# Designing a minibinder against a DUF6088 family protein

A tryptophan on a strand is the most distinctive residue of this site, which is otherwise built largely from loops. It belongs to a DUF6088 family protein from Selenomonas, the target for a 68-residue minibinder with three helices.

Target sequence: MGTVGKSLERLAAAGKIRRVMRGVYDRPRYSELLQEYEAPSPVGIAEALARNYHWTIVPSGQIVLNQLGLSTQVPAAWTFVSDGPYKSYQMGGITLRFKHSTNKNISGMSLKSAMVIRALKELGQDEVQEDVIAKLRSQLTHDEKQRLYCESQRATAWMRPVIKKICEE

Starting binder: QNRPSFESFRFALQMLARNGDAEEKLRQIEELERRFERAFRGSRTKSFRELRRLFRRRKRRLRRLIRR

Predicted starting complex, target first:
Amino acid sequence: MGTVGKSLERLAAAGKIRRVMRGVYDRPRYSELLQEYEAPSPVGIAEALARNYHWTIVPSGQIVLNQLGLSTQVPAAWTFVSDGPYKSYQMGGITLRFKHSTNKNISGMSLKSAMVIRALKELGQDEVQEDVIAKLRSQLTHDEKQRLYCESQRATAWMRPVIKKICEE
Amino acid sequence: QNRPSFESFRFALQMLARNGDAEEKLRQIEELERRFERAFRGSRTKSFRELRRLFRRRKRRLRRLIRR
Repeated sequence: MGTVGKSLERLAAAGKIRRVMRGVYDRPRYSELLQEYEAPSPVGIAEALARNYHWTIVPSGQIVLNQLGLSTQVPAAWTFVSDGPYKSYQMGGITLRFKHSTNKNISGMSLKSAMVIRALKELGQDEVQEDVIAKLRSQLTHDEKQRLYCESQRATAWMRPVIKKICEE
Repeated sequence: QNRPSFESFRFALQMLARNGDAEEKLRQIEELERRFERAFRGSRTKSFRELRRLFRRRKRRLRRLIRR
């Protein structure tokens, strides 16, 4: 008997959560700016899938740059690095892609730390200047900076001094 | 897929609204709007008009917050 499944169905019927696909649910986020509940986001759907299948995921490519305020470019496909299998999903004009990684860059790391490291990798050393460092510094709380500093010891050599600067003050 | 869909622009707009202070959000939304209009230049569709209205509403909201 699917007791958990019946509870999720009741919550969805009551509007407390929403079904994004069979067995995968999302909790609507309220937008203070718009004064309304938001439609499912690609990142929210990816997080729901990851919870359901017990994957660890990190946004990749243009997604991470957009989420960290480093780019306004809009991705044609929403790509995530995952310790799960390669998978692709189509949802209402949105393409979600999960790229398998052997987990050396995502294991044991908080989501925010993994996103910062992925953003640095996406930009490349030459593009990471003081303006990028300042923007990333402004995006992190004190606790997130402490975690990033501790969790980035295995980051690529050029990234470590950059991350130290991001984590300052 | 070489061009982002209307839905991708709408989601990008939602994500920008979650980040930064109001002045930074406004700058980012204005740049996103330029990309949107460039991507769909000449469109007369209902989807285009609706998303344009959404951009305008968010800009007005942010401008009010900045003036406070």

All structures and outcomes here are computed predictions that no measurement has verified. Each step makes substitutions in the template, meaning the best binder so far, and is compared with it.

## Step 1: R18K

It seems that R18K, placed in the template, is inconsequential for predicted binding. Lysine keeps the positive charge of Arg18 in binder helix 1. Neither version has a reliable placement on the target, and the template stays.

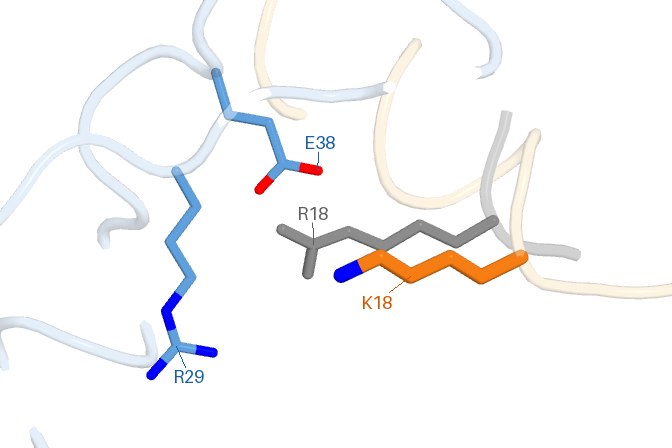
R18K with target Arg29 and Glu38; close-ups show the old side chain in gray, the new in orange and target residues in blue. Throughout, dashed lines are the polar contacts of just the one model drawn; the text follows the consensus of the predictions, so the two can differ.

## Step 2: P4A+L16E

The verdict on P4A+L16E is that it should destabilize binding. The binder's opening loop loses a rigid proline, and helix 1 trades a hydrophobic side chain for an acid. With no trustworthy complex before or after, contacts cannot explain the decline.

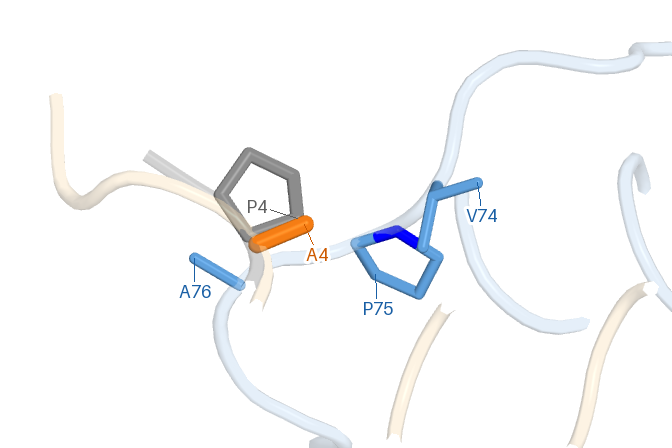
P4A with target Val74, Pro75 and Ala76.

## Step 3: L16Q+L32H

For L16Q+L32H, computed binding is essentially unchanged. Leucines in binder helices 1 and 2 become more polar, but the docking remains uncertain, and neither substitution is kept.

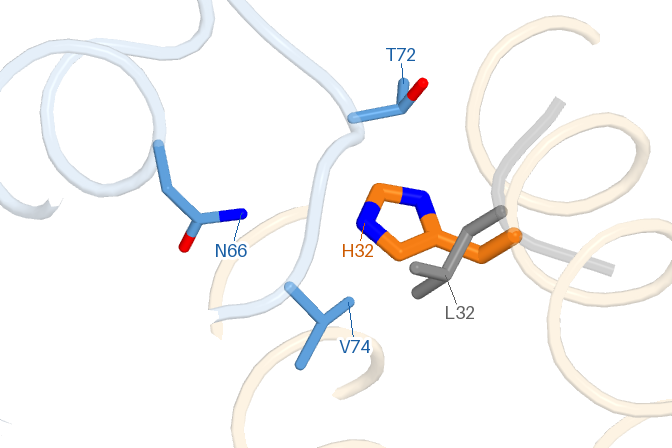
L32H with target Asn66, Thr72 and Val74.

## Step 4: P4E+R10I

The P4E+R10I variant is expected to bind less tightly than the template. An acid enters the opening loop and a basic residue leaves helix 1, making the binder less positive. No dependable contacts show whether that is the cause.

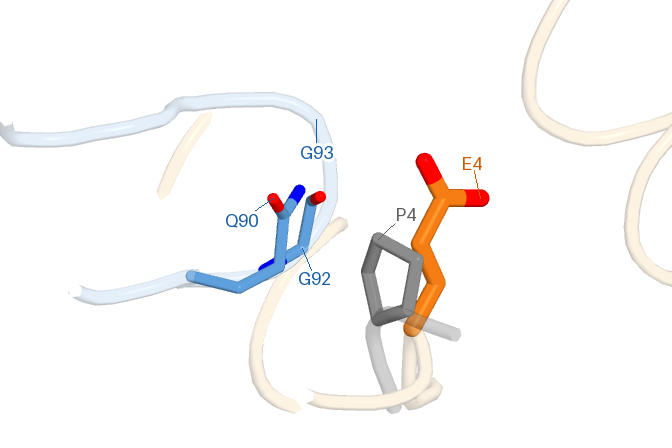
P4E with target Gln90, Gly92 and Gly93, the old binder overlaid on the new pose.

## Step 5: E7R+E31R

With E7R+E31R, the binder underperforms the template in the prediction. Both substitutions turn a negative charge positive, one in helix 1 and one in helix 2. The binding mode is unresolved, so the reason stays open.

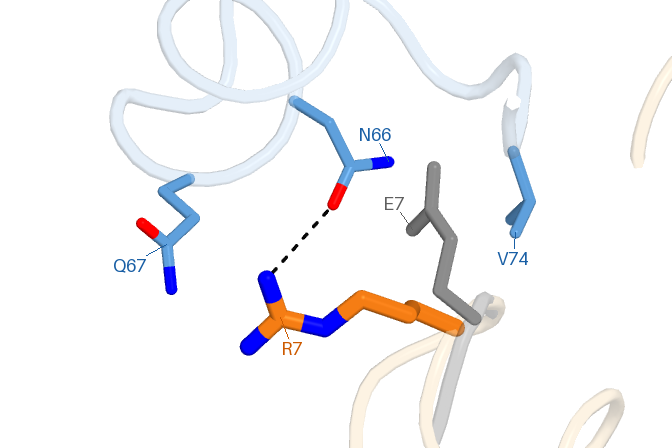
E7R with target Asn66, Gln67 and Val74, the old binder overlaid on the new pose.

## Step 6: E7T

With E7T, the binder is predicted to hold the target about as firmly as before. A small, neutral threonine replaces the acid in helix 1 without settling where the binder sits. The starting design remains the template.

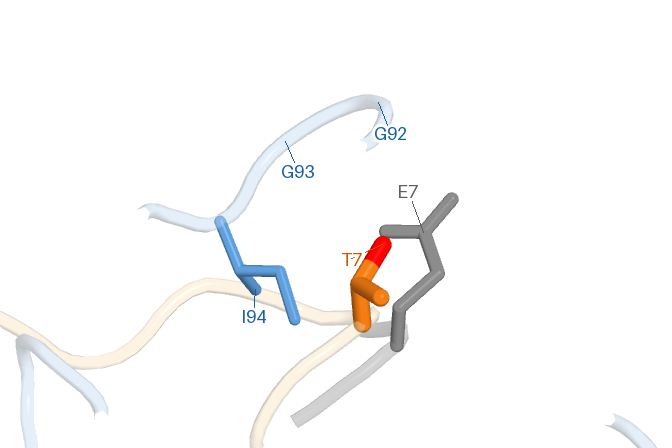
E7T with target Gly92, Gly93 and Ile94.

## Step 7: Q1L+F9V+R10W+R35Y

Placed in the template, Q1L+F9V+R10W+R35Y seems unfavorable to modelled binding. The binder's first residue turns hydrophobic, Phe9 in helix 1 shrinks, and arginines in helices 1 and 2 become aromatic. Neither design docks convincingly, so the loss cannot be traced to a contact.

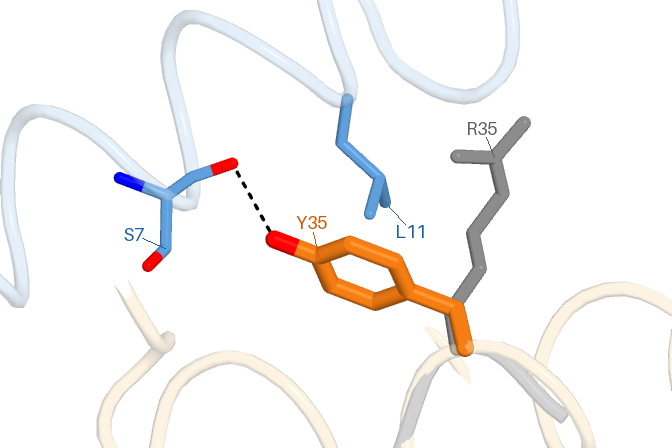
R35Y with target Ser7 and Leu11, the old binder overlaid on the new pose.

## Step 8: R58Q

The change is R58Q, and the predicted effect on binding is strongly stabilizing. The binder now takes a well-defined position, with Gln58 in helix 3 resting against the target's loop residues Leu33 and Leu34.

A plausible reading is that a long, charged arginine suits these two leucines poorly, while the shorter, neutral glutamine can lie against them. As the only substitution, R58Q earns the credit, and this variant becomes the template.

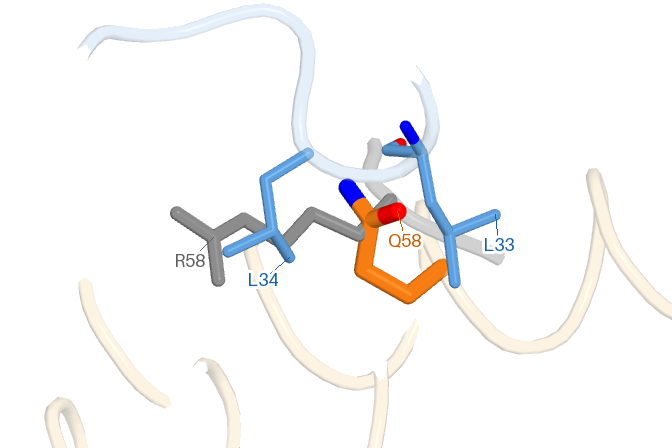
R58Q with target Leu33 and Leu34.

## Step 9: F11M+R18L

For F11M+R18L, computed binding shows a large decrease. In the template's helix 1, Phe11 contacts target Ser41, Pro42, Gln67 and Trp78. Binder Arg18 forms a salt bridge with target Glu38, despite lying near the target's positive Arg29.

The variant has no reliable placement. Losing the salt bridge may outweigh any relief from repulsion, but the loss of the aromatic ring could also be responsible.

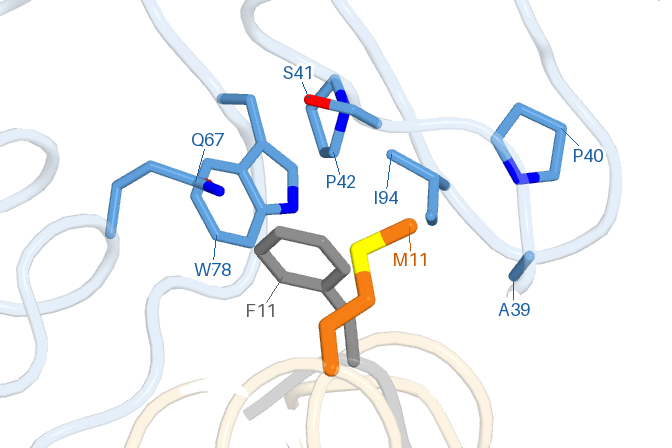
F11M with target Ala39, Pro40, Ser41, Pro42, Gln67, Trp78 and Ile94.

## Step 10: Q58W

The Q58W variant is predicted to bind less tightly than the template. Tryptophan touches target Leu33 and Leu34 just as glutamine does, but contacts shift elsewhere. Binder Ser8 gains a hydrogen bond to target Trp78, and binder Phe11 trades target Gln67 for Pro40 and Ile94. Meanwhile, binder Arg10 loses its salt bridge to target Glu36, and binder Gln14 leaves target Leu34.

The bulky ring may disturb the seating of helix 1. Gln58 stays.

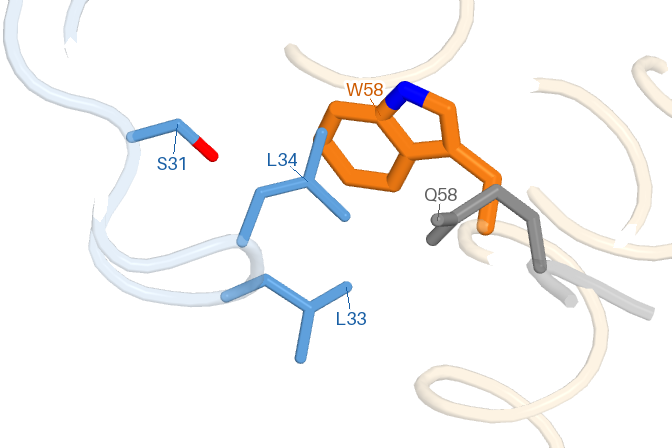
Q58W with target Ser31, Leu33 and Leu34.

## Step 11: L16E+E24F

Carrying L16E+E24F, the binder falls far short of the template in predicted binding. Beforehand, Leu16 in helix 1 sits against target Gly69, and Glu24 in helix 2 lies near another acid, target Asp131. Afterwards the docking becomes uncertain.

Removing that repulsion might be expected to help, so the new charge at position 16 is a reasonable suspect. L16E also appears in the decline at step 2, though neither step isolates it.

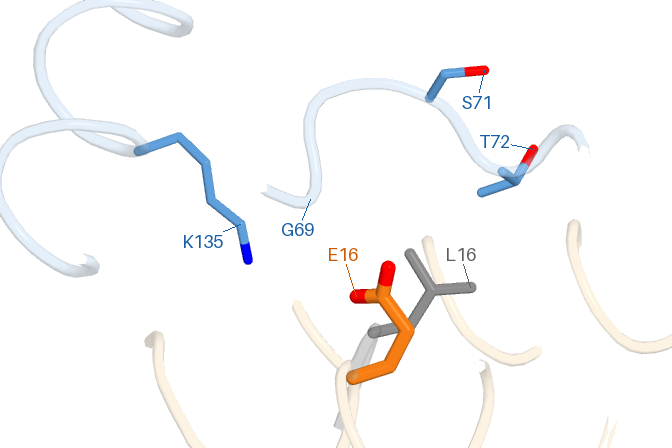
L16E with target Gly69, Ser71, Thr72 and Lys135.

## Step 12: E7A+F11Q+A12V+E31D

With E7A+F11Q+A12V+E31D, the modelled binder holds the target far more firmly. In helix 1, Gln11 keeps the phenylalanine's packing against target Pro42 and Trp78, gives up Ser41 and Gln67, and adds a hydrogen bond to the Pro40 backbone. Binder Ala12 only grazes target Asn66 and Val74, whereas the larger Val12 sits against Val74 and Trp78.

Binder Ala7 retains contact with target Gly93 and Ile94, and Asp31 in helix 2 retains the hydrogen bond to target Thr72. Elsewhere, binder Ser8 gains a hydrogen bond to target Trp78, while binder Leu16 leaves target Gly69.

Pairing an amide with the loop backbone and filling space beside the tryptophan could both help, but their shares cannot be separated. All four substitutions enter the template.

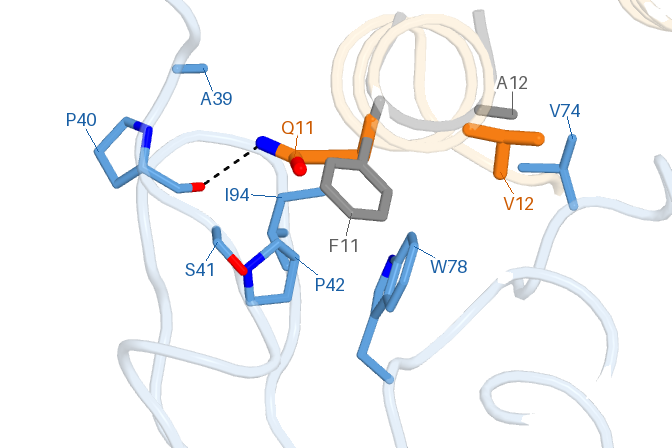
F11Q+A12V with target Ala39, Pro40, Ser41, Pro42, Val74, Trp78 and Ile94.

## Step 13: P4D+S5W+Q11F+R35F

It seems that P4D+S5W+Q11F+R35F is highly unfavorable to predicted binding. The template's Pro4 nestles against target Val74, Pro75 and Ala76. Its Ser5 and Gln11 hydrogen-bond to the target backbone at Gly93 and Pro40, respectively, and its Arg35 bonds to target Thr72.

Three hydrogen-bonding residues become bulky aromatics, and an acid replaces a proline facing nonpolar groups. Any of these could explain why the binder no longer docks reliably.

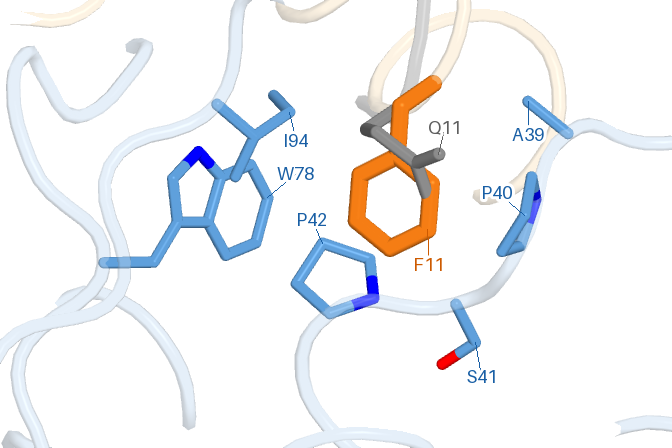
Q11F with target Ala39, Pro40, Ser41, Pro42, Trp78 and Ile94, the variant overlaid on the earlier design's pose.

## Step 14: F9L

For F9L, the computed verdict is that binding is destabilized. Either side chain reaches target Val74 from helix 1. With leucine, binder Gln11 gains contact with target Ile94, but binder Pro4 loses target Pro75 and Ala76. The larger ring may help position the opening loop, and Phe9 stays.

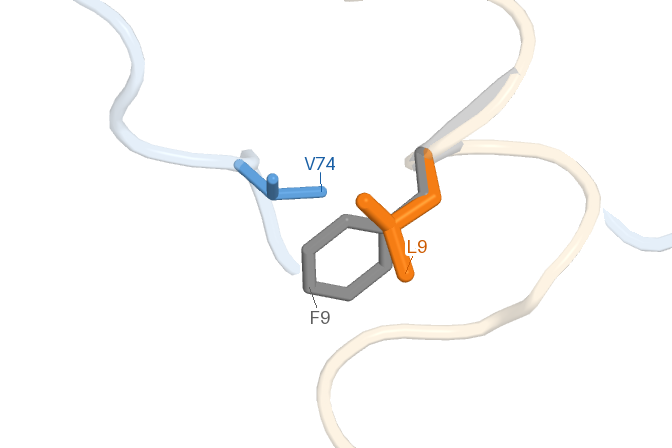
F9L with target Val74.

## Step 15: N19Q+Q58A

For N19Q+Q58A, predicted binding increases. In the loop after binder helix 1, Asn19 hydrogen-bonds to the backbone of target Gln67, while the longer Gln19 bonds to target Gln139 instead. Binder Ala58 still touches target Leu33, but gives up glutamine's packing against Leu34 and its hydrogen bonds to both leucines' backbone.

Neighbouring binder Arg57 now lies against target Leu34 and Gln35, perhaps because alanine leaves room. The gain comes even though binder Val12 loses target Trp78 and binder Gln14 loses target Leu34. Both substitutions join the template, with neither tested alone.

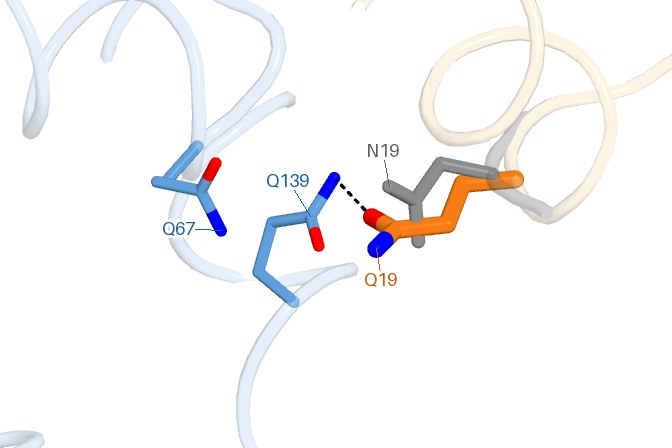
N19Q with target Gln67 and Gln139.

## Step 16: Q14Y

The Q14Y variant is expected to bind about as well as the template. Gln14 in helix 1 contacts target Glu38 and hydrogen-bonds to the Ala39 backbone. Tyrosine keeps both, adding packing against target Leu34 and Ala39 and a hydrogen bond to Glu36, while binder Ala17 loses target Leu34. The contacts do not explain why the additions bring no clear benefit, and Gln14 stays.

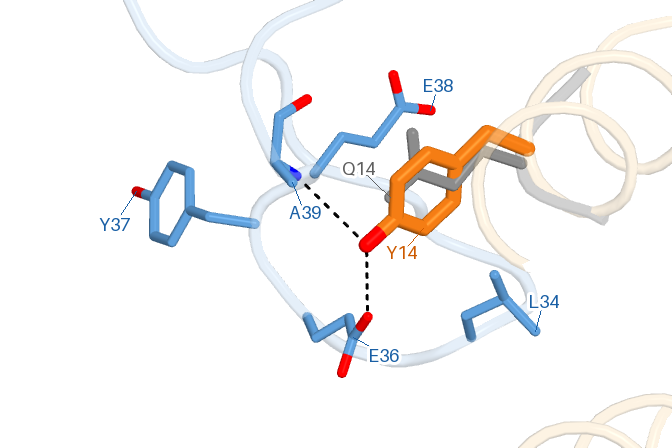
Q14Y with target Leu34, Glu36, Tyr37, Glu38 and Ala39.

## What this target wants from a binder

The best design comes from step 15 and carries E7A+F11Q+A12V+N19Q+E31D+R58A relative to the start. Its interface is confidently modelled, and its predicted binding is far better.

Final binder: QNRPSFASFRQVLQMLARQGDAEEKLRQIEDLERRFERAFRGSRTKSFRELRRLFRRAKRRLRRLIRR

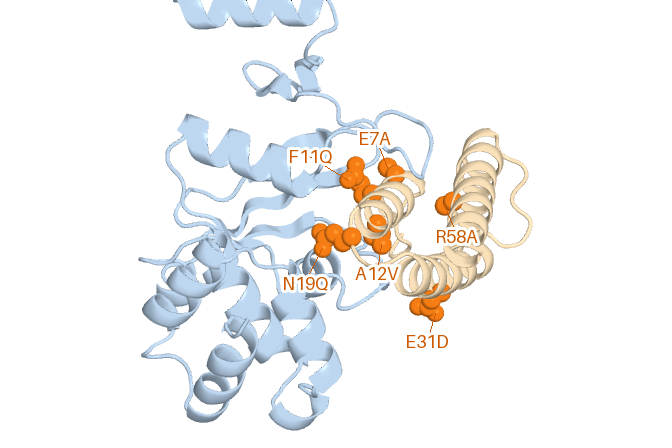
The whole final complex, with the target pale blue, the binder pale orange and side chains that differ from the start as orange spheres.

The predictions favor a helix 1 that surrounds target Trp78 with mixed chemistry: a hydrogen-bonding Ser8, a nonpolar Met15, and a Gln11 that also bonds to the target backbone. Hydrophobic binder Pro4, Phe9 and Val12 cover target Val74, with phenylalanine preferred to leucine at position 9.

Binder Arg10, Arg18 and Glu24 supply opposite charges for target Glu36, Glu38 and Lys135, respectively. Polar binder Asp31 and Arg35 bond to target Thr72, and binder Gln19 reaches target Gln139. These roles rest on modelled contacts and combined substitutions, so their individual worth is uncertain.

The clearest preference is at binder position 58, where helix 3 meets target Leu33 and Leu34: a neutral side chain of modest size, glutamine or (alongside Gln19) alanine. The predictions argue against arginine or tryptophan there and, more tentatively, against acids at positions 4 and 16 or replacing several hydrogen-bonding residues with aromatics.